The target was a DUF1428 domain-containing protein from Veronia.

Target sequence: MIYVDGLVTALPKELCQSYMDCINDSEPLVRKHGALKVVPVQDDRLEKYLEPEDLRADRNSIVLFWIIWPSHEIRRLGMASVLSDPRLDDMVNPSVFHGKRIEVTELDQYTCH

Starting binder sequence: MKKEYKRKDRESIVEIKDDKLIIKTKFKDGRIQKIVIPLSFLREQLAKELGDPTFKSISVTEEFFDDGDIISVIFELQ

In silico complex, binder last:
Amino acid sequence: MIYVDGLVTALPKELCQSYMDCINDSEPLVRKHGALKVVPVQDDRLEKYLEPEDLRADRNSIVLFWIIWPSHEIRRLGMASVLSDPRLDDMVNPSVFHGKRIEVTELDQYTCH
Amino acid sequence: MKKEYKRKDRESIVEIKDDKLIIKTKFKDGRIQKIVIPLSFLREQLAKELGDPTFKSISVTEEFFDDGDIISVIFELQ
């Protein structure tokens, strides 16, 4: 039975693409922890789901991404590993994200393997 | 349902009401952030990603990420 995490956060609009790039760059390591896929959602409607009542957050938007797991048990173990892996800190802690991208060679993973 | 999460620099209330996921965050400096996403949008986007999936059920759960500022919603598929 497939399990999917839908992960939601808000951050400055100018950082959203860099954060989505970070999510995509993190996929090989998240797959090494047992995930089938990691993919951000691209849909123009997302920004309107951040309510305008926040007068200081009109420069922000929403990033939503999926982590797809093959089973409940693999998700349970894999997500615990993801949350504790310092190489994935930028993906799971977007509040401290500064536009940095994960260097793939430092993750000891390649998409072809 | 309604859940409260307190973190070092913020508090969040997460609830599912009227077929919507609602995340309201109050920051230490007084900022308010409110995210309201229809569950139908979440289902639609997930269905697009998986091609033409056969859903057994979709459960929005209270299992959320750690002390970061990211919230996780879990979907269960056939």
């Amino acid at each position: 039975m497939i399990y999917v995490d839908g992960l939601v956060t808000a951050l400055p609009k100018e950082l959203c693409q860099s954060y989505m790039d970070c999510i995509n760059d993190s996929e090989p390591l998240v797959r090494k922890h047992g995930a089938l896929k990691v993919v951000p959602v691209q849909d123009d409607r997302l920004e309107k789901y951040l309510e305008p009542e926040d007068l200081r957050a009109d420069r922000n938007s929403i990033v939503l991404f999926w982590i797809i797991w093959p089973s409940h048990e693999i998700r349970r173990l894999g997500m615990a590993s993801v949350l504790s892996d310092p190489r994935l800190d930028d993906m799971v802690n977007p509040s401290v994200f500064h536009g940095k991208r994960i260097e793939v060679t430092e993750l000891d993973q390649y998409t072809c393997h | 349902m309604k859940k409260e999460y307190k973190r070092k620099d913020r508090e969040s209330i997460v609830e599912i009401k009227d077929d919507k996921l609602i995340i309201k965050t109050k920051f230490k400096d007084g900022r308010i952030q409110k995210i309201v996403i229809p569950l139908s949008f979440l289902r639609e986007q997930l269905a697009k990603e998986l091609g033409d999936p056969t859903f057994k059920s979709i459960s929005v759960t209270e299992e959320f990420f750690d002390d970061g500022d990211i919230i996780s919603v879990i979907f269960e598929l056939q």

All structures and binding changes reported here were computed from modelled interfaces, and none was measured.

## Design 1: R10H/F41K/L46I/D69A

In this binder, R10H/F41K/L46I/D69A was predicted to reduce binding greatly relative to the starting design, the initial baseline. Binder Phe41 had lain against target Asp43, Arg45, Leu46 and Tyr49; lysine paired with Asp43 but sat near the like-charged Arg45. Binder Ile46 lost target Trp66, and Ala69 lost the hydrogen bonds to target Thr9 and Ser95. Position 10 made no stable contact either way. The pose shifted, and no single mutation could be blamed.

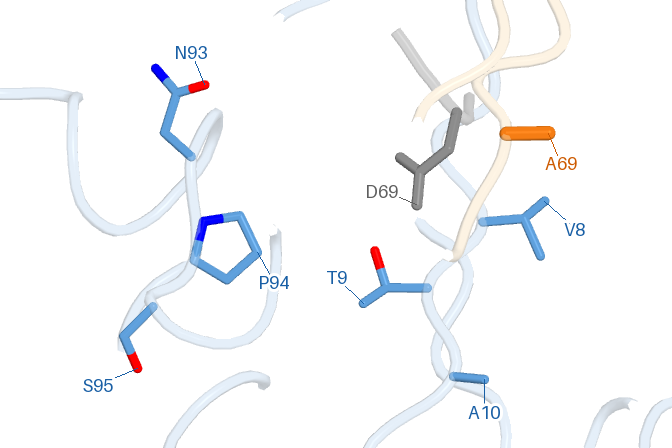
D69A, with the old side chain in gray, the new in orange, and target residues including Thr9, Pro94 and Ser95 in blue. Only one of the repeated predictions is pictured each time, with dashes for its possible hydrogen bonds; the text follows the consensus of the predictions, so the two can differ.

## Design 2: I32V

With I32V present, the binder's hold on the target was expected to stay about the same. Binder Ile32 had no lasting contact and valine only grazed target Glu53, suggesting a peripheral position.

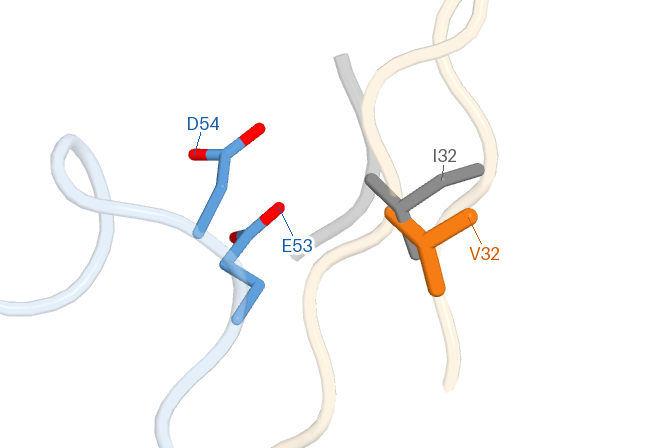
I32V beside target Glu53 and Asp54.

## Design 3: R31Q/L46Y/F65S/V73N

Predicted binding after R31Q/L46Y/F65S/V73N deteriorated. Binder Gln31 replaced a charge clash near target Arg56 with a hydrogen bond to Thr105. However, binder Tyr46 lost target Trp66, and Ser65 gave up hydrophobic contact with target Leu7, Leu83 and Val92. The backbone at binder position 73 paired with target Val8 instead of Gly6, suggesting that the strand had slipped. These effects could not be separated.

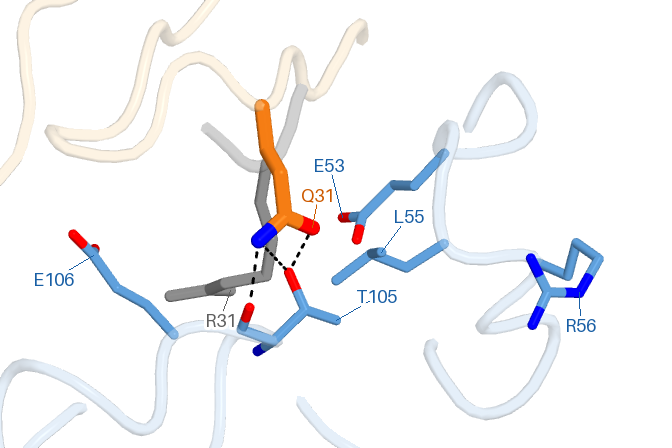
R31Q with target Glu53, Arg56 and Thr105.

## Design 4: F41S

The model suggested that F41S hindered recognition of the target. Binder Ser41 hydrogen-bonded to target Tyr49, but was too small to cover Asp43, Arg45, Leu46 and Tyr49 as the aromatic ring had, which may have contributed.

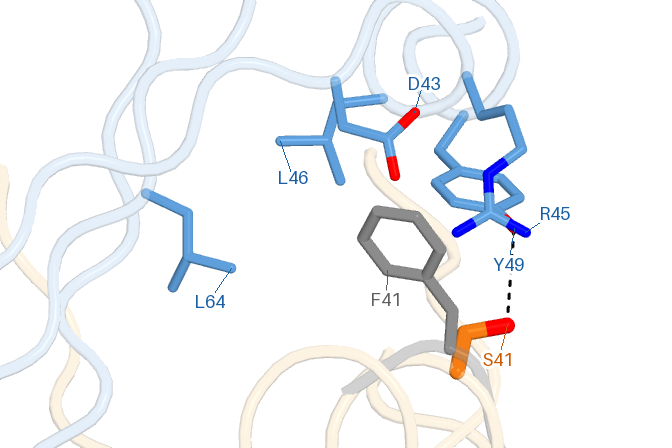
F41S with target Asp43, Arg45, Leu46 and Tyr49.

## Design 5: I70V

In this binder, I70V left predicted binding essentially unaltered. Binder Val70 lost target Phe65 but retained Leu7, Thr9 and Pro94, so a smaller branched side chain apparently sufficed.

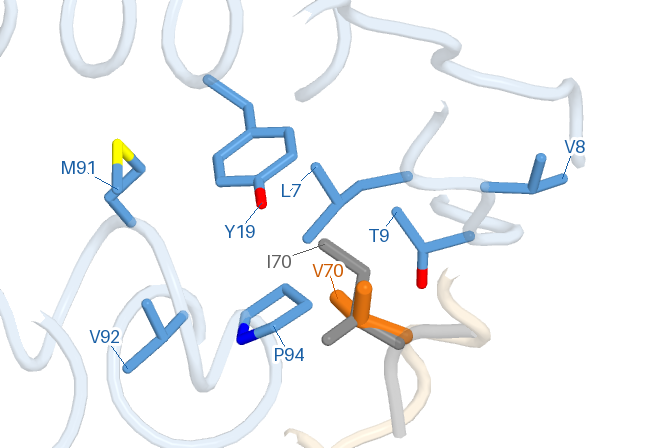
I70V with target Leu7, Thr9 and Pro94.

## Design 6: I35K

With I35K in place, the binder's modelled grip held. Binder Lys35 kept isoleucine's contacts with target Val8 and Ile62 and added Thr9 and Ala10, its long aliphatic stem presumably standing in for the hydrophobic residue. Binder Asp69 rearranged, losing target Pro94 and Ser95.

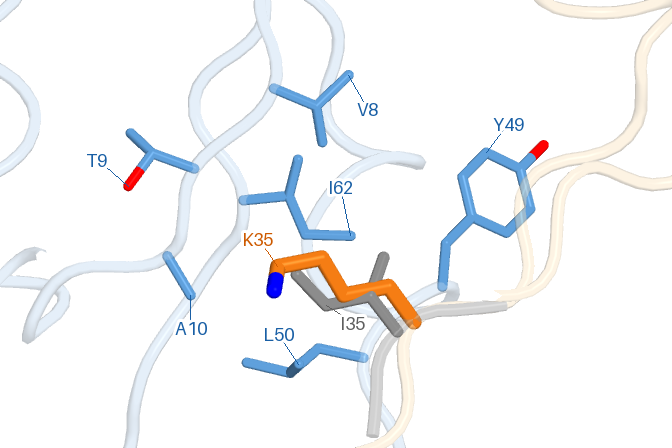
I35K with target Val8, Thr9, Ala10 and Ile62.

## Design 7: F41D

Computed binding after F41D remained comparable. Like serine, binder Asp41 hydrogen-bonded to target Tyr49, but it also stayed nestled against that residue. The ring was therefore dispensable in the model. Retained packing, or a negative charge near target Arg45, might explain why aspartate fared better than serine, although no new salt bridge appeared.

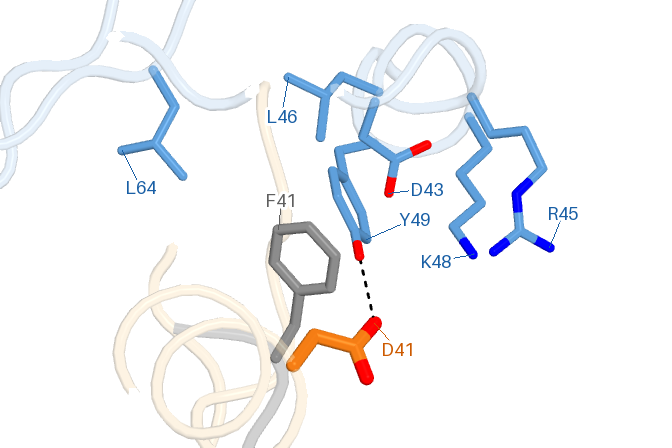
F41D with target Asp43, Arg45 and Tyr49.

## Design 8: E63P

According to the model, E63P enhanced recognition of the target, and it entered the baseline. Neither residue at this binder loop position touched the target consistently, while nearby binder Phe65 exchanged target Leu7 for Asn93. The contacts did not explain the gain; proline may have restrained the loop in a useful shape.

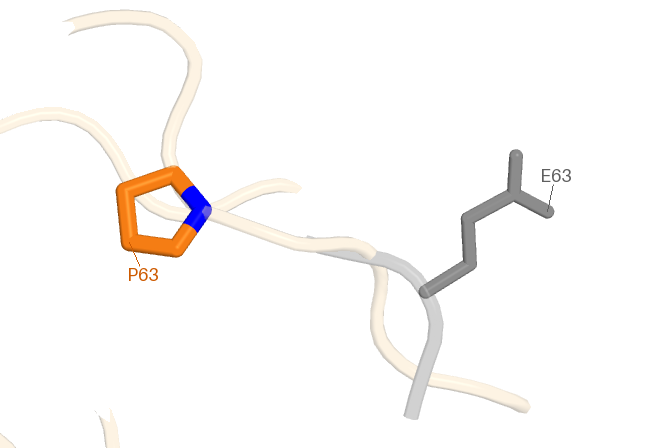
E63P, with the old binder laid onto the new pose and no target residue close enough to draw.

## Design 9: D69E

D69E was predicted not to alter binding appreciably. Binder Glu69 preserved the backbone hydrogen bond to target Thr9 and lay against Pro94 and Ser95, although the hydrogen bond to Ser95 disappeared. The loop seemed to accommodate a longer acid.

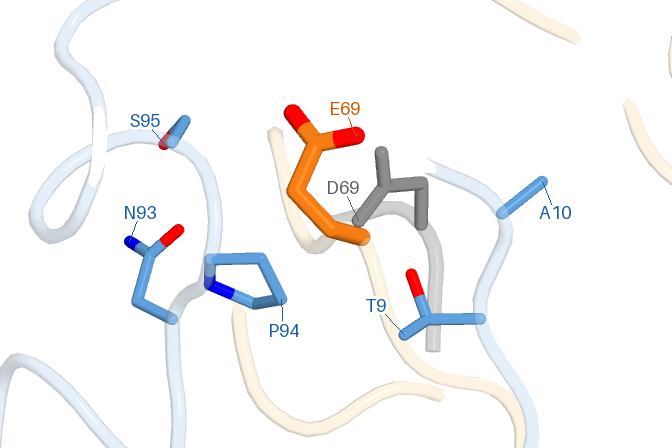
D69E with target Thr9, Pro94 and Ser95.

## Design 10: D69Y

Once D69Y was introduced, the binder's hold was expected to loosen. Binder Tyr69 abandoned target Thr9, Pro94 and Ser95, and its backbone paired with Val8 instead. Binder Ile23 and Leu42 also lost target Val8 and Leu64, respectively. Unlike glutamate, the bulky ring probably displaced the loop.

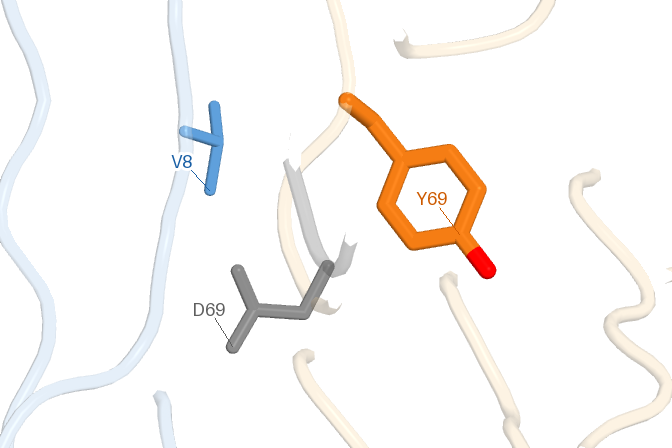
D69Y near target Val8, with the old binder laid onto the new pose.

## Design 11: I71Y

Predicted binding after I71Y improved, and the mutation was carried forward. Binder Tyr71 made the same backbone hydrogen bond to target Val8 as isoleucine, leaving the gain unexplained by contacts. Tyrosine suits β-strands and might have supported the binder's own fold.

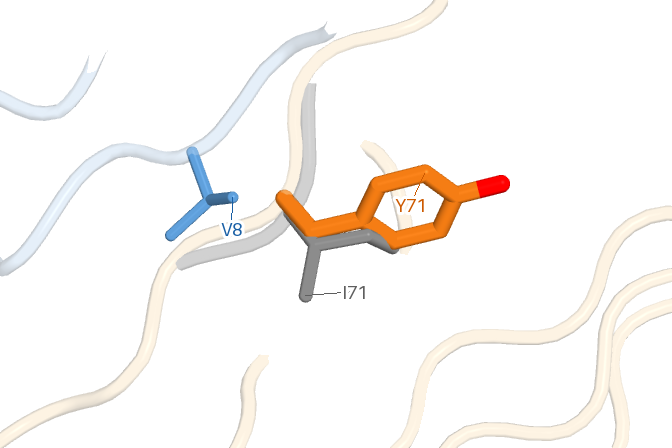
I71Y beside target Val8.

## Design 12: L77W

The model indicated that L77W hindered recognition. At the end of the binder's pairing strand, Trp77 retained leucine's backbone bond and side-chain contact with target Ile2, while binder Leu42 lost target Leu64. The larger ring found no new partner and may have disturbed packing further along the interface.

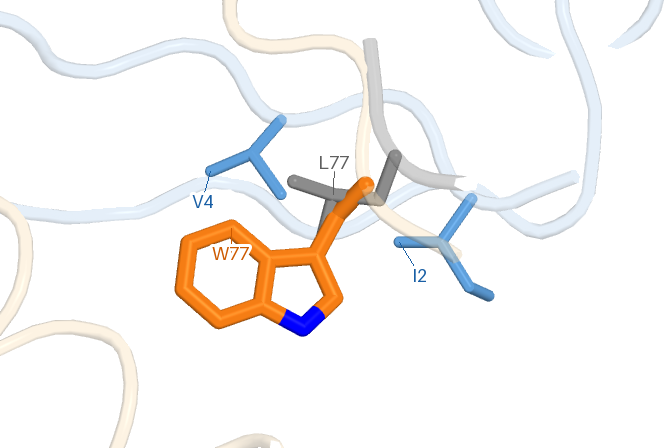
L77W with target Ile2 and Val4.

## Design 13: I74W

In this binder, I74W sharply reduced modelled binding. Binder Ile74 had rested against target Tyr3 and Arg75, whereas tryptophan reached a largely hydrophobic patch including target Leu7, Phe65, Met79, Leu83 and Val92. The pose shifted, and binder Ile23 and Ile35 both lost target Val8. The ring apparently gained its contacts at the expense of the established interface.

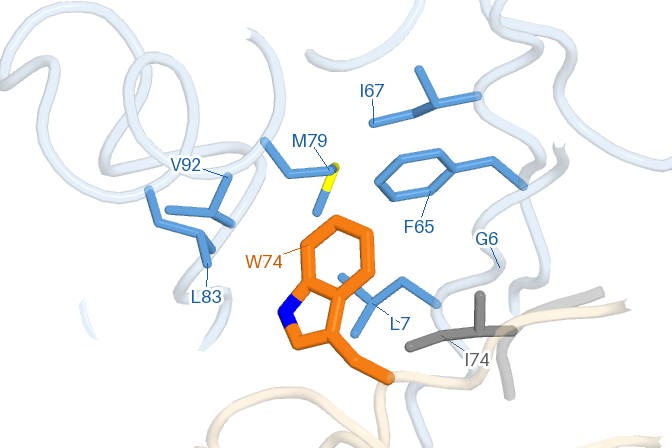
I74W with target Leu7, Phe65, Met79, Leu83 and Val92, the old binder laid onto the new pose.

## Design 14: S59E/D66N/S72V/I74T

With S59E/D66N/S72V/I74T present, the binder's hold was predicted to tighten, and all four mutations joined the baseline. Binder Thr74 hydrogen-bonded to target Asp5 and Arg75, plausibly suiting that charged site better than isoleucine. Binder Val72 traded serine's hydrogen bond to target Asp5 for packing against Asp5 and Leu7. Binder Asn66 bonded to target Asn93 where aspartate had made no stable contact, and position 59 remained unengaged. No mutation could be credited individually.

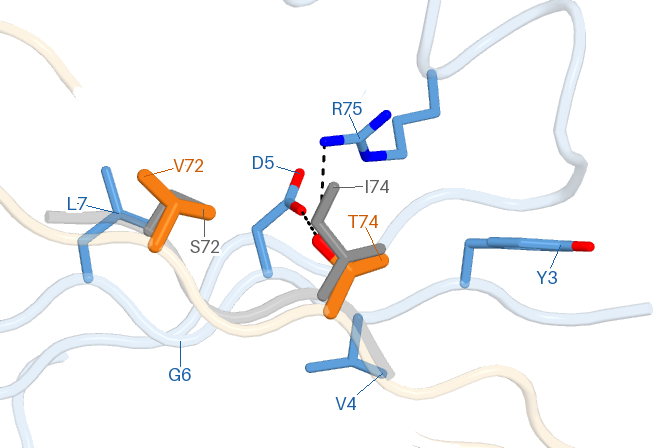
I74T and S72V with target Tyr3, Asp5, Leu7 and Arg75.

## Design 15: L46Q

Computed binding after L46Q deteriorated severely. From the binder's helix, Leu46 had bridged target Val4 and Trp66; glutamine kept only Trp66, and binder Leu42 lost target Leu64. A polar amide probably suited this hydrophobic surface poorly. Isoleucine and tyrosine had also failed to span both residues, though only alongside other mutations.

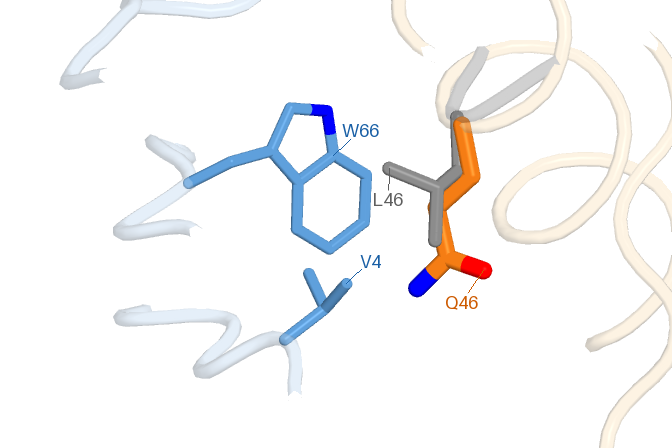
L46Q with target Val4 and Trp66.

## Design 16: Q45N

The model suggested that Q45N had little effect on recognition. The shorter binder Asn45 still met target Val41 but no longer reached Asp43, implying that glutamine's hydrogen bond there contributed little.

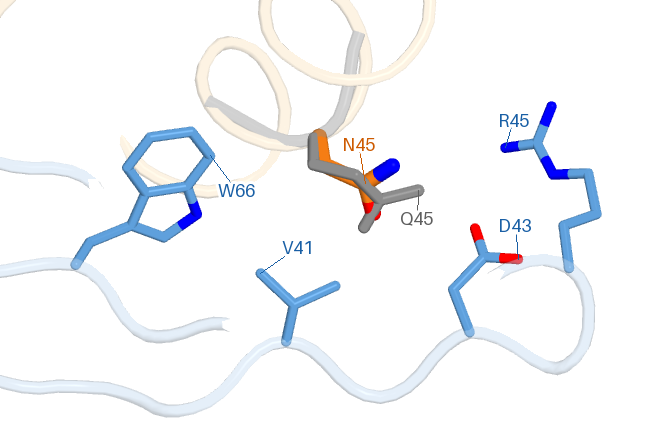
Q45N with target Val41 and Asp43.

## Design 17: I70W

I70W was predicted to reduce binding. Binder Trp70 kept target Leu7, Val92 and Pro94 and added Thr9 and Phe65. However, binder Phe64 lost target Leu7 and Val92, and binder Asn66 lost target Asn93. Since valine had been tolerated, the ring probably crowded out its loop neighbours.

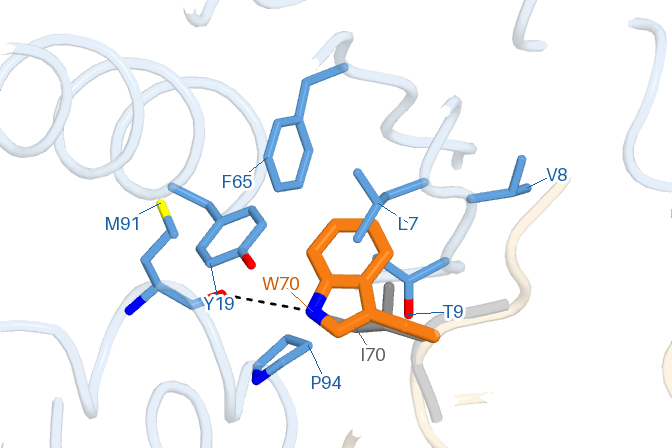
I70W with target Leu7, Thr9, Phe65 and Pro94.

## What the predictions favored

The best design was design 14, carrying S59E/E63P/D66N/I71Y/S72V/I74T. Its interface was modelled with confidence, and its predicted binding was far better than that of the starting design.

Final binder sequence: MKKEYKRKDRESIVEIKDDKLIIKTKFKDGRIQKIVIPLSFLREQLAKELGDPTFKSIEVTEPFFNDGDIYVVTFELQ

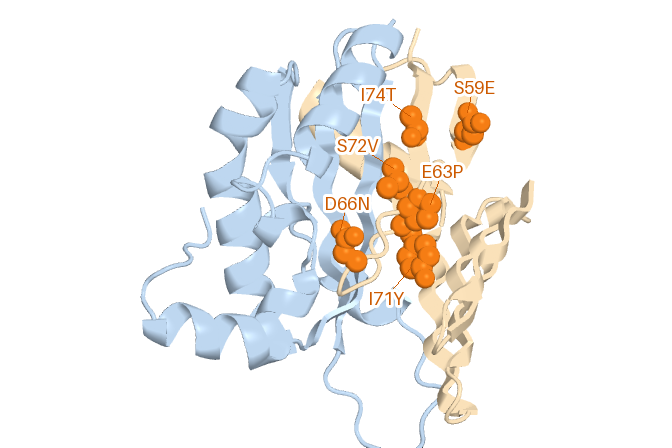
The final complex, with the target in pale blue, the binder in pale orange and the mutated side chains as orange spheres.

The predictions favored a binder strand whose Tyr71, Val73, Phe75 and Leu77 paired through the backbone with target Val8, Gly6, Val4 and Ile2. A second strand paired with target Tyr49 and Glu51. In the helix, leucine at binder position 46 was preferred over target Val4 and Trp66, beside Leu42 against target Leu64 and Trp66. Binder position 41 accepted phenylalanine or aspartate against target Tyr49.

Around target Leu7, the model favored compact hydrophobic residues at binder position 70, with room left for Phe64. It also favored proline at 63 and accepted either acid at 69. Binder Val72, Thr74 and Asn66, facing target Leu7, Asp5 and Arg75, and Asn93, respectively, were supported only as a group with Glu59. The choices to avoid, on these predictions, were glutamine at binder position 46, serine at 41, tyrosine at 69, and tryptophan at 70, 74 or 77.